# Designing a nanobody against CheW

Target, chemotaxis protein CheW from Opitutae: MSSQISQSGDTDSSPSIAGKFLTFLLGSESYGIEVPSIREIIRMQQITPVPKMPEHVRGVINLRGKVIPVIDLRIKLDLPSAEATDKTCVIVLDIKSESNESALLGIVVDAVEEVLNIESDQIEPSPTHLWRKLR

Starting nanobody, numbered sequentially along the chain: EVQLVESGGGLVQPGGSLRLSCTASGMDFFSLAMGWYRQAPGNQRELAATINAAGRKYYADSVKGRFTISRDKNTVYLQMNSLKPEDTAVYYCHLNVILSGGPVKEYWGQGTQVTVSS

Co-folded model of the target and the binder:
Amino acid sequence: MSSQISQSGDTDSSPSIAGKFLTFLLGSESYGIEVPSIREIIRMQQITPVPKMPEHVRGVINLRGKVIPVIDLRIKLDLPSAEATDKTCVIVLDIKSESNESALLGIVVDAVEEVLNIESDQIEPSPTHLWRKLR
Amino acid sequence: EVQLVESGGGLVQPGGSLRLSCTASGMDFFSLAMGWYRQAPGNQRELAATINAAGRKYYADSVKGRFTISRDKNTVYLQMNSLKPEDTAVYYCHLNVILSGGPVKEYWGQGTQVTVSS
């Protein structure tokens, strides 16, 4: 028996897999964020406005004593606005800087969906890294 | 940690109905996809139906029109109508969650037997 017999837990019939993504909705469109970037998902809660911030910055939330800025991804992406529903969530991301320091950022989304393994041909390239539009 | 309690299996005649349920409980988690897989003797486990956190449903072709999946928070239901002998299998509740701190995990129930036989 050869030690080279592959028994990869992921099926590897395709040459590349972009990774595990949490999919979420903005309106009727699906987007994905790489799972390692996600710290947690929380229900929409009251956001404390902060004066003199860019329009897409909704304010801050308090997550177990940490003050976390929250952005409205619809405004950031120049999409139509929408009112919150019972499916509206905040995805808390762990963003690493060039110095490898991390910071937390909340993004408001219309609904989360599921985690999928997504191949590189199923996502649009993005220089921003925060999210990818699904094809 | 996360625990799944399944119920609703049993023996029915062809054409009968069963309703499966599965409740997830435990530590801090956010439920993503929930669903049902099934495994007949000698076969691989296959997806029967899923419902994601946005409410989007998926059904295997073999059960479309006969099975209806639904969820209420951390409980998922599978209404199985017009059952056929081919539906005989162990049905496993399946749950995708994201835990506080970021890891994504899958959880499986112990399985419940569904037998369709005259």

All structures and binding effects here are computed, not measured.

## Along the target's strands

What happens with A to G at position 53 and I to L at position 98? Binder A53 touches target V112 and E113, and binder I98 touches target I41.

Result: The pair is predicted to be advantageous and becomes the parent sequence. G53 loses V112 but keeps a backbone hydrogen bond to E113, while binder R56 loses its salt bridge to E113. L98 adds target E40, which may explain the gain, though neither edit is tested alone.

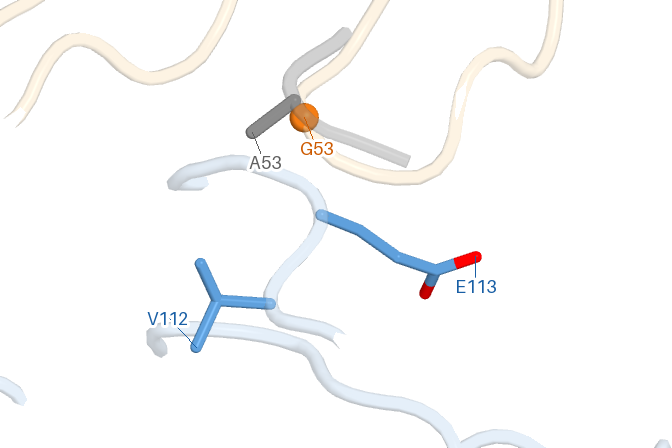
A to G at position 53, with the old side chain gray, the new orange, and target V112 and E113 blue. Dashes in these pictures mark polar contacts in a single prediction; the discussion ignores those that don't recur across predictions.

What about F to D at position 30 with G to Q at position 102? Binder F30 rests against target I41, R43, C89 and V112, while binder G102 grazes target R39.

Result: The modelled interaction gets weaker. D30 makes only a salt bridge to R43, and Q102 finds no lasting partner. The charge pair probably cannot replace the ring's broad nonpolar contact.

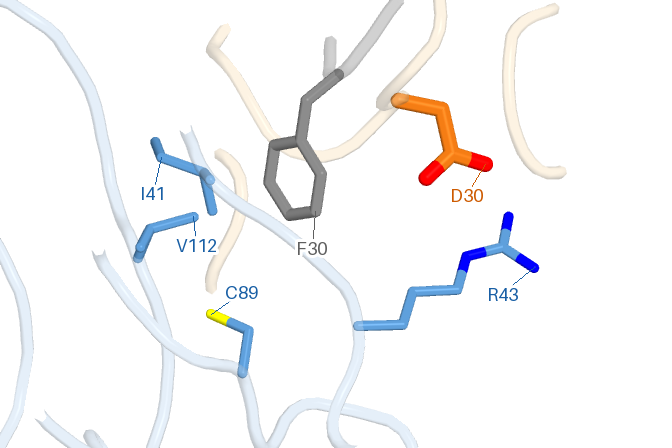
F to D at position 30, beside target I41, R43, C89 and V112.

How do L to K at position 32 and A to Q at position 54 fare? L32 touches target L22, while A54 meets target L25 and hydrogen-bonds to target V112, backbone to backbone.

Result: This mutant is predicted to be severely damaging and cannot be placed reliably on the target. Long polar side chains may fit poorly among these nonpolar neighbours.

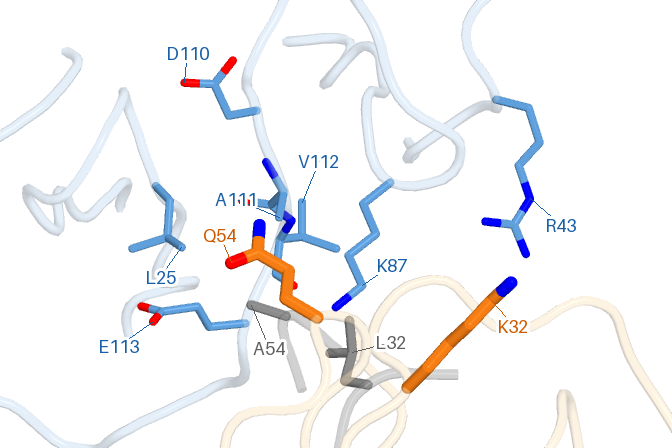
L to K at position 32 and A to Q at position 54, overlaid on the parent's pose near target L25 and V112.

What follows from G to Y at position 55 and L to G at position 98? G55 brushes target K87, and L98 lies against target E40 and I41.

Result: Predicted binding weakens. Y55 leans on K87, but G98 makes no stable contact, the binder shifts, and its G101 loses a backbone hydrogen bond to target R39. Removing leucine probably removes an anchor.

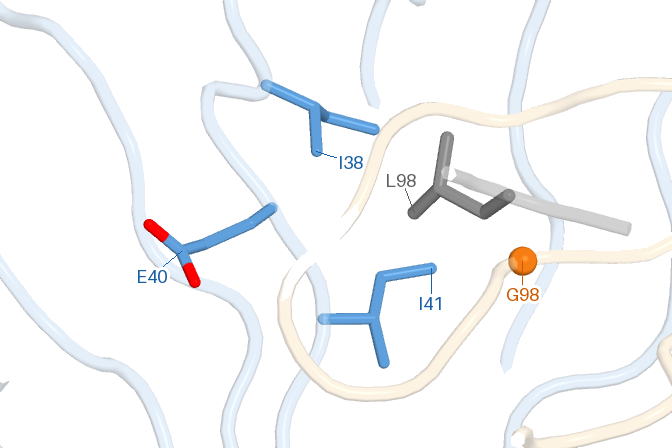
L to G at position 98, beside target I38, E40 and I41.

## CDR1 and CDR3 contacts

What do F to M at position 30 and L to N at position 32 do? F30 covers target I41, R43, C89 and V112, and L32 meets target L22.

Result: The modelled interaction gets much weaker. In a shifted pose, M30 touches target I41, I42 and R43, while N32 only skims target E113. Lost nonpolar contact at either position could be responsible.

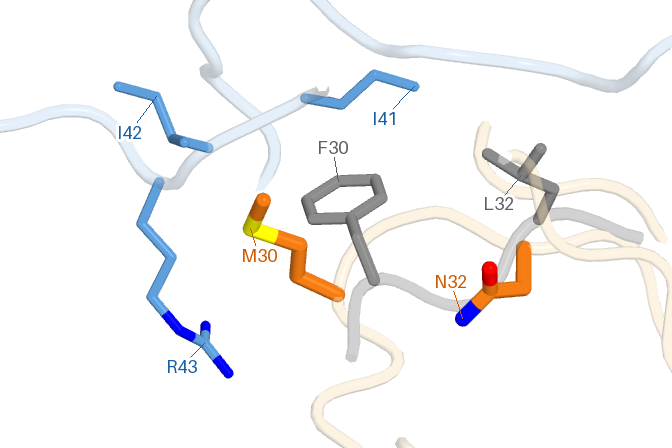
F to M at position 30 and L to N at position 32, with the parent overlaid on the new pose near target I41, I42 and R43.

How does F to D at position 30 combine with V to L at position 104? F30 occupies the patch around target I41, and V104 contacts target V35 and V115.

Result: The prediction is heavily damaging, with no dependable binding pose. Both mutants carrying D30 suffer, which points to the missing ring, though the larger L104 may also contribute.

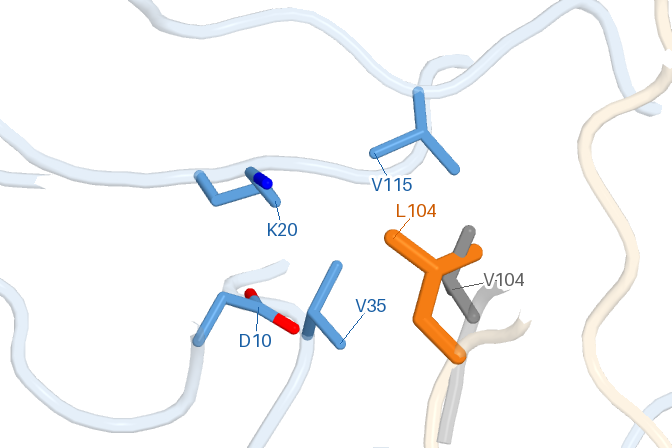
V to L at position 104, near target V35 and V115.

What about V to A at position 97 with S to T at position 100? V97 has no consistent target contact, and S100 lightly touches target R39, E40 and R64.

Result: The modelled interaction gets stronger, and both edits enter the parent sequence. T100 settles against E40, perhaps through its added methyl group. A97 has no target partner but could influence the loop's shape.

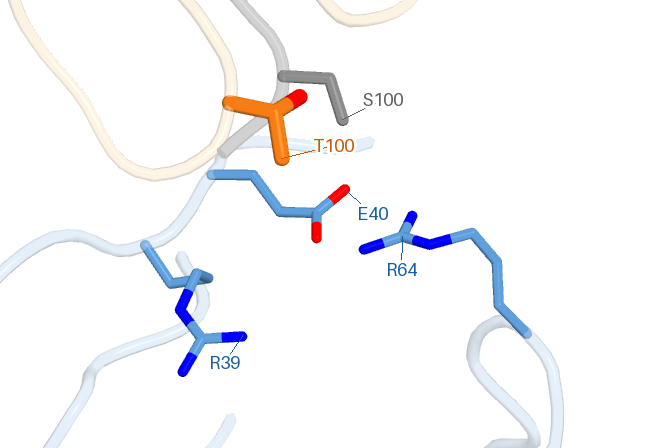
S to T at position 100, beside target R39, E40 and R64.

## Around target E40, E113 and E114

What happens with N to K at position 52 and A to R at position 54? N52 touches target E113 and hydrogen-bonds to target E114, while A54 meets target L25 and the backbone of target V112.

Result: The edits are predicted to be very damaging, leaving the binder's placement uncertain. Despite the nearby negative charges, these long, positive side chains may crowd the closely paired backbones.

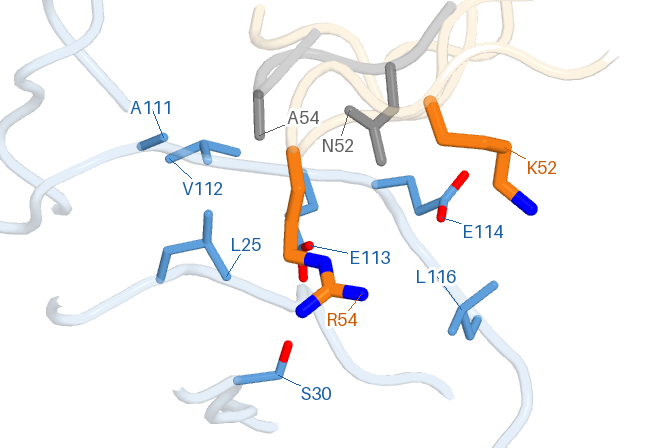
N to K at position 52 and A to R at position 54, overlaid on the parent's pose near target L25, V112, E113 and E114.

How do N to T at position 52 and L to H at position 98 fare? N52 engages target E113 and E114, and L98 engages target E40 and I41.

Result: Computed binding is weaker. T52 hydrogen-bonds to E113 instead of E114, and H98 to the I41 backbone. However, binder T100 leaves E40 and binder G101 loses its bond to target R39, which may outweigh the new bonds.

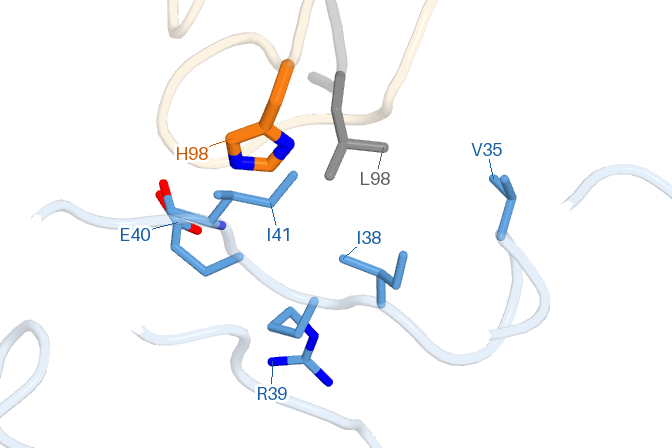
L to H at position 98, near target R39, E40 and I41.

What follows from S to Q at position 31 and T to W at position 100? S31 has no regular partner, and T100 rests on target E40.

Result: The modelled interaction gets far weaker. No trustworthy pose emerges, so contacts cannot explain the loss.

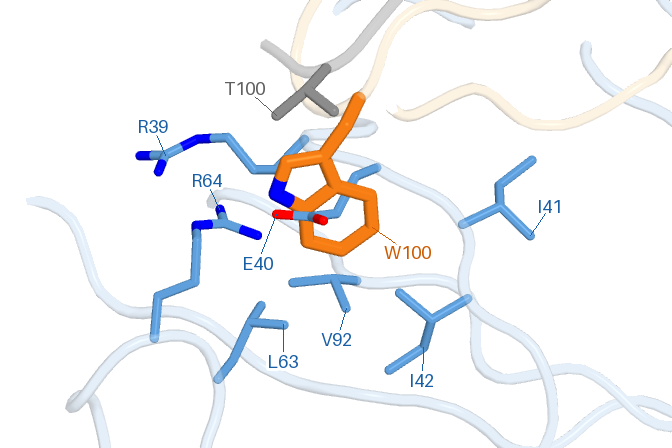
T to W at position 100, overlaid on the parent's pose near target R39, E40 and R64.

What if T to W at position 100 comes with A to R at position 33? T100 contacts target E40, while A33 only grazes target E113 and E114.

Result: This pair is predicted to be tolerated, with little change, and is not kept. R33 forms a salt bridge with E114, and W100 spreads over target R39, E40 and R64, hydrogen-bonding to E40. Tryptophan can apparently fit, so either R33 offsets its cost or Q31 drives the previous loss.

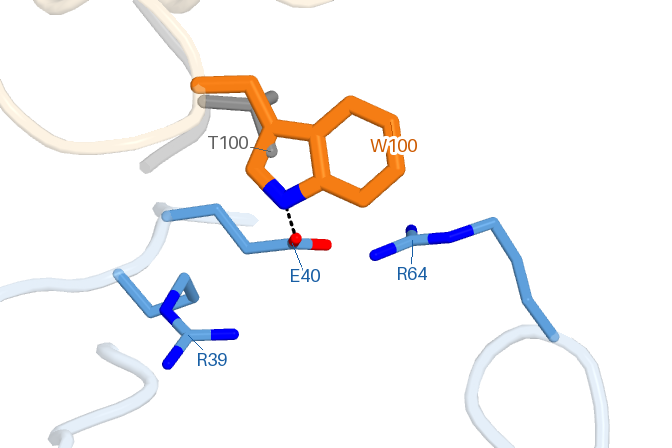
T to W at position 100, beside target R39, E40 and R64.

## The paired backbones and their neighbours

What do G to A at position 53 and P to D at position 103 do? G53 shares a backbone hydrogen bond with target E113, and P103 makes no lasting contact.

Result: The mutant is predicted to be advantageous and becomes the parent sequence. A53 keeps the bond and regains target V112, while D103 has no target partner. New backbone hydrogen bonds link binder A54 to target K87 and binder G102 to target R39. Removing proline may let CDR3 adjust, but the two effects cannot be separated.

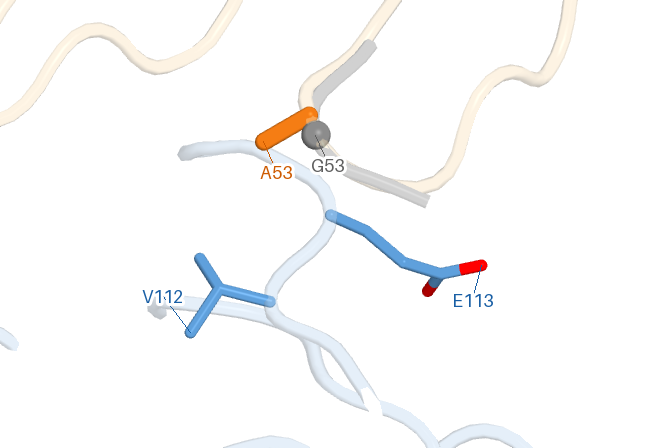
G to A at position 53, beside target V112 and E113.

What about L to N at position 32 with L to I at position 99? L32 sits against target L22 and V115, and L99 skims target R39.

Result: The modelled interaction weakens. I99 still skims R39, but N32 loses both partners, and binder F30 and A53 let go of target V112. As with earlier polar replacements here, losing leucine's nonpolar surface is the likely cause.

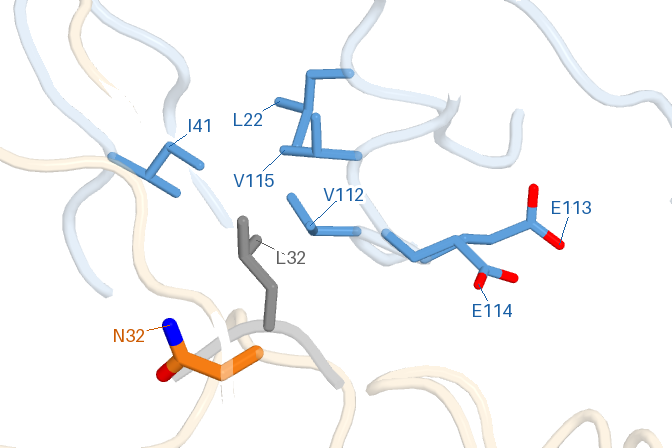
L to N at position 32, near target L22, V112 and V115.

How do G to I at position 55 and L to S at position 98 fare? G55 brushes target K87, while L98 now touches target I38, E40 and I41.

Result: Together they are predicted to be damaging. I55 hardly reaches K87, and S98 keeps only I41, hydrogen-bonding to its backbone. Serine probably fills too little of leucine's space.

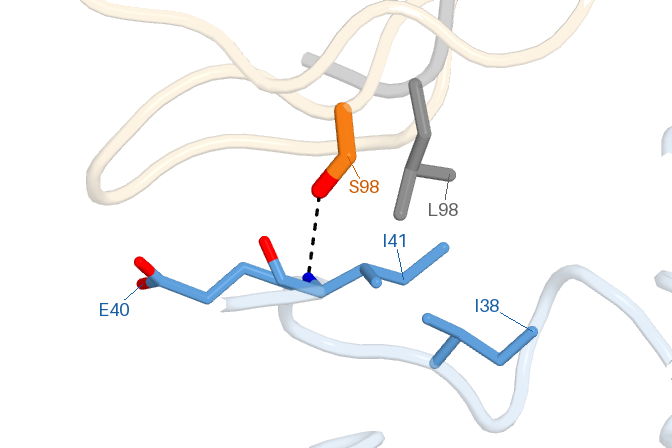
L to S at position 98, beside target I38, E40 and I41.

What happens with A to V at position 53 and Y to A at position 58? A53 touches target V112 and bonds to the backbone of target E113, while Y58 grazes target E114.

Result: Predicted binding falls sharply. V53 touches V112 and E113 without the backbone bond, binder N52 loses E114, and binder L32 loses target L22. Branched valine may push the backbones apart, though removing Y58 could also matter.

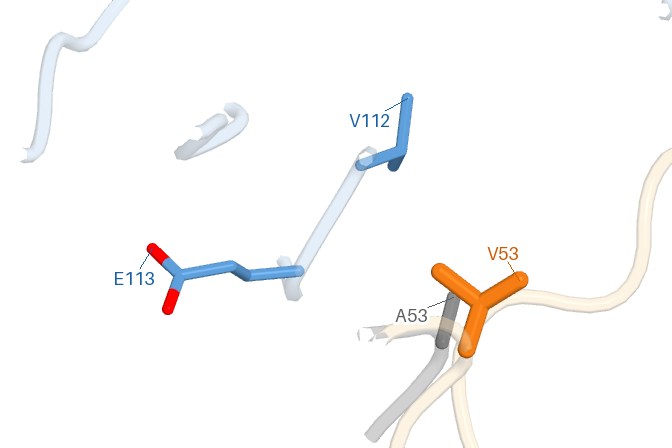
A to V at position 53, beside target V112 and E113.

## The whole interface

The best design carries V to A at position 97, I to L at position 98, S to T at position 100 and P to D at position 103, with alanine restored at position 53. Its interface is confidently modelled, and its predicted interaction is far stronger than the starting nanobody's.

Final sequence: EVQLVESGGGLVQPGGSLRLSCTASGMDFFSLAMGWYRQAPGNQRELAATINAAGRKYYADSVKGRFTISRDKNTVYLQMNSLKPEDTAVYYCHLNALLTGGDVKEYWGQGTQVTVSS

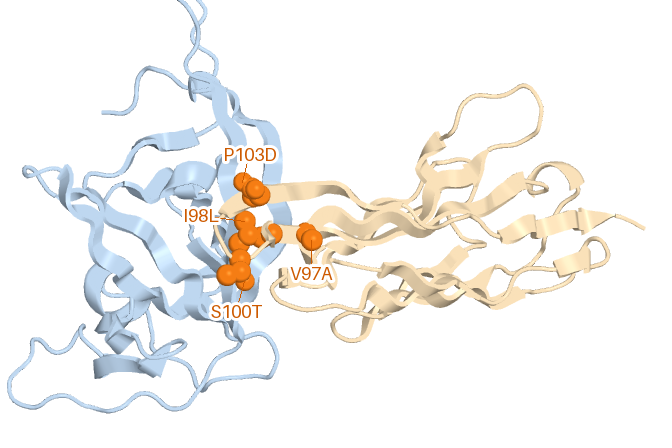
The final complex, with the target pale blue, the binder pale orange and side chains that differ from the start as orange spheres.

Although edits come in pairs, the predictions favor nonpolar binder anchors: aromatic F30 on target I41, R43, C89 and V112; L32 on target L22 and V115; and L98 on target I38, E40 and I41. Binder V104 adds nonpolar contact with target V35 and V115.

They also favor small residues where backbones pair: binder A53 and A54 along target V112 and E113, and binder G101 and G102 at target R39. Compact polar side chains suit the acidic spots, with N52 at target E114 and T100 at target E40. The predictions argue against trading the anchors for polar or tiny residues, even for a new salt bridge or hydrogen bond, and against adding bulk at binder positions 52 to 54.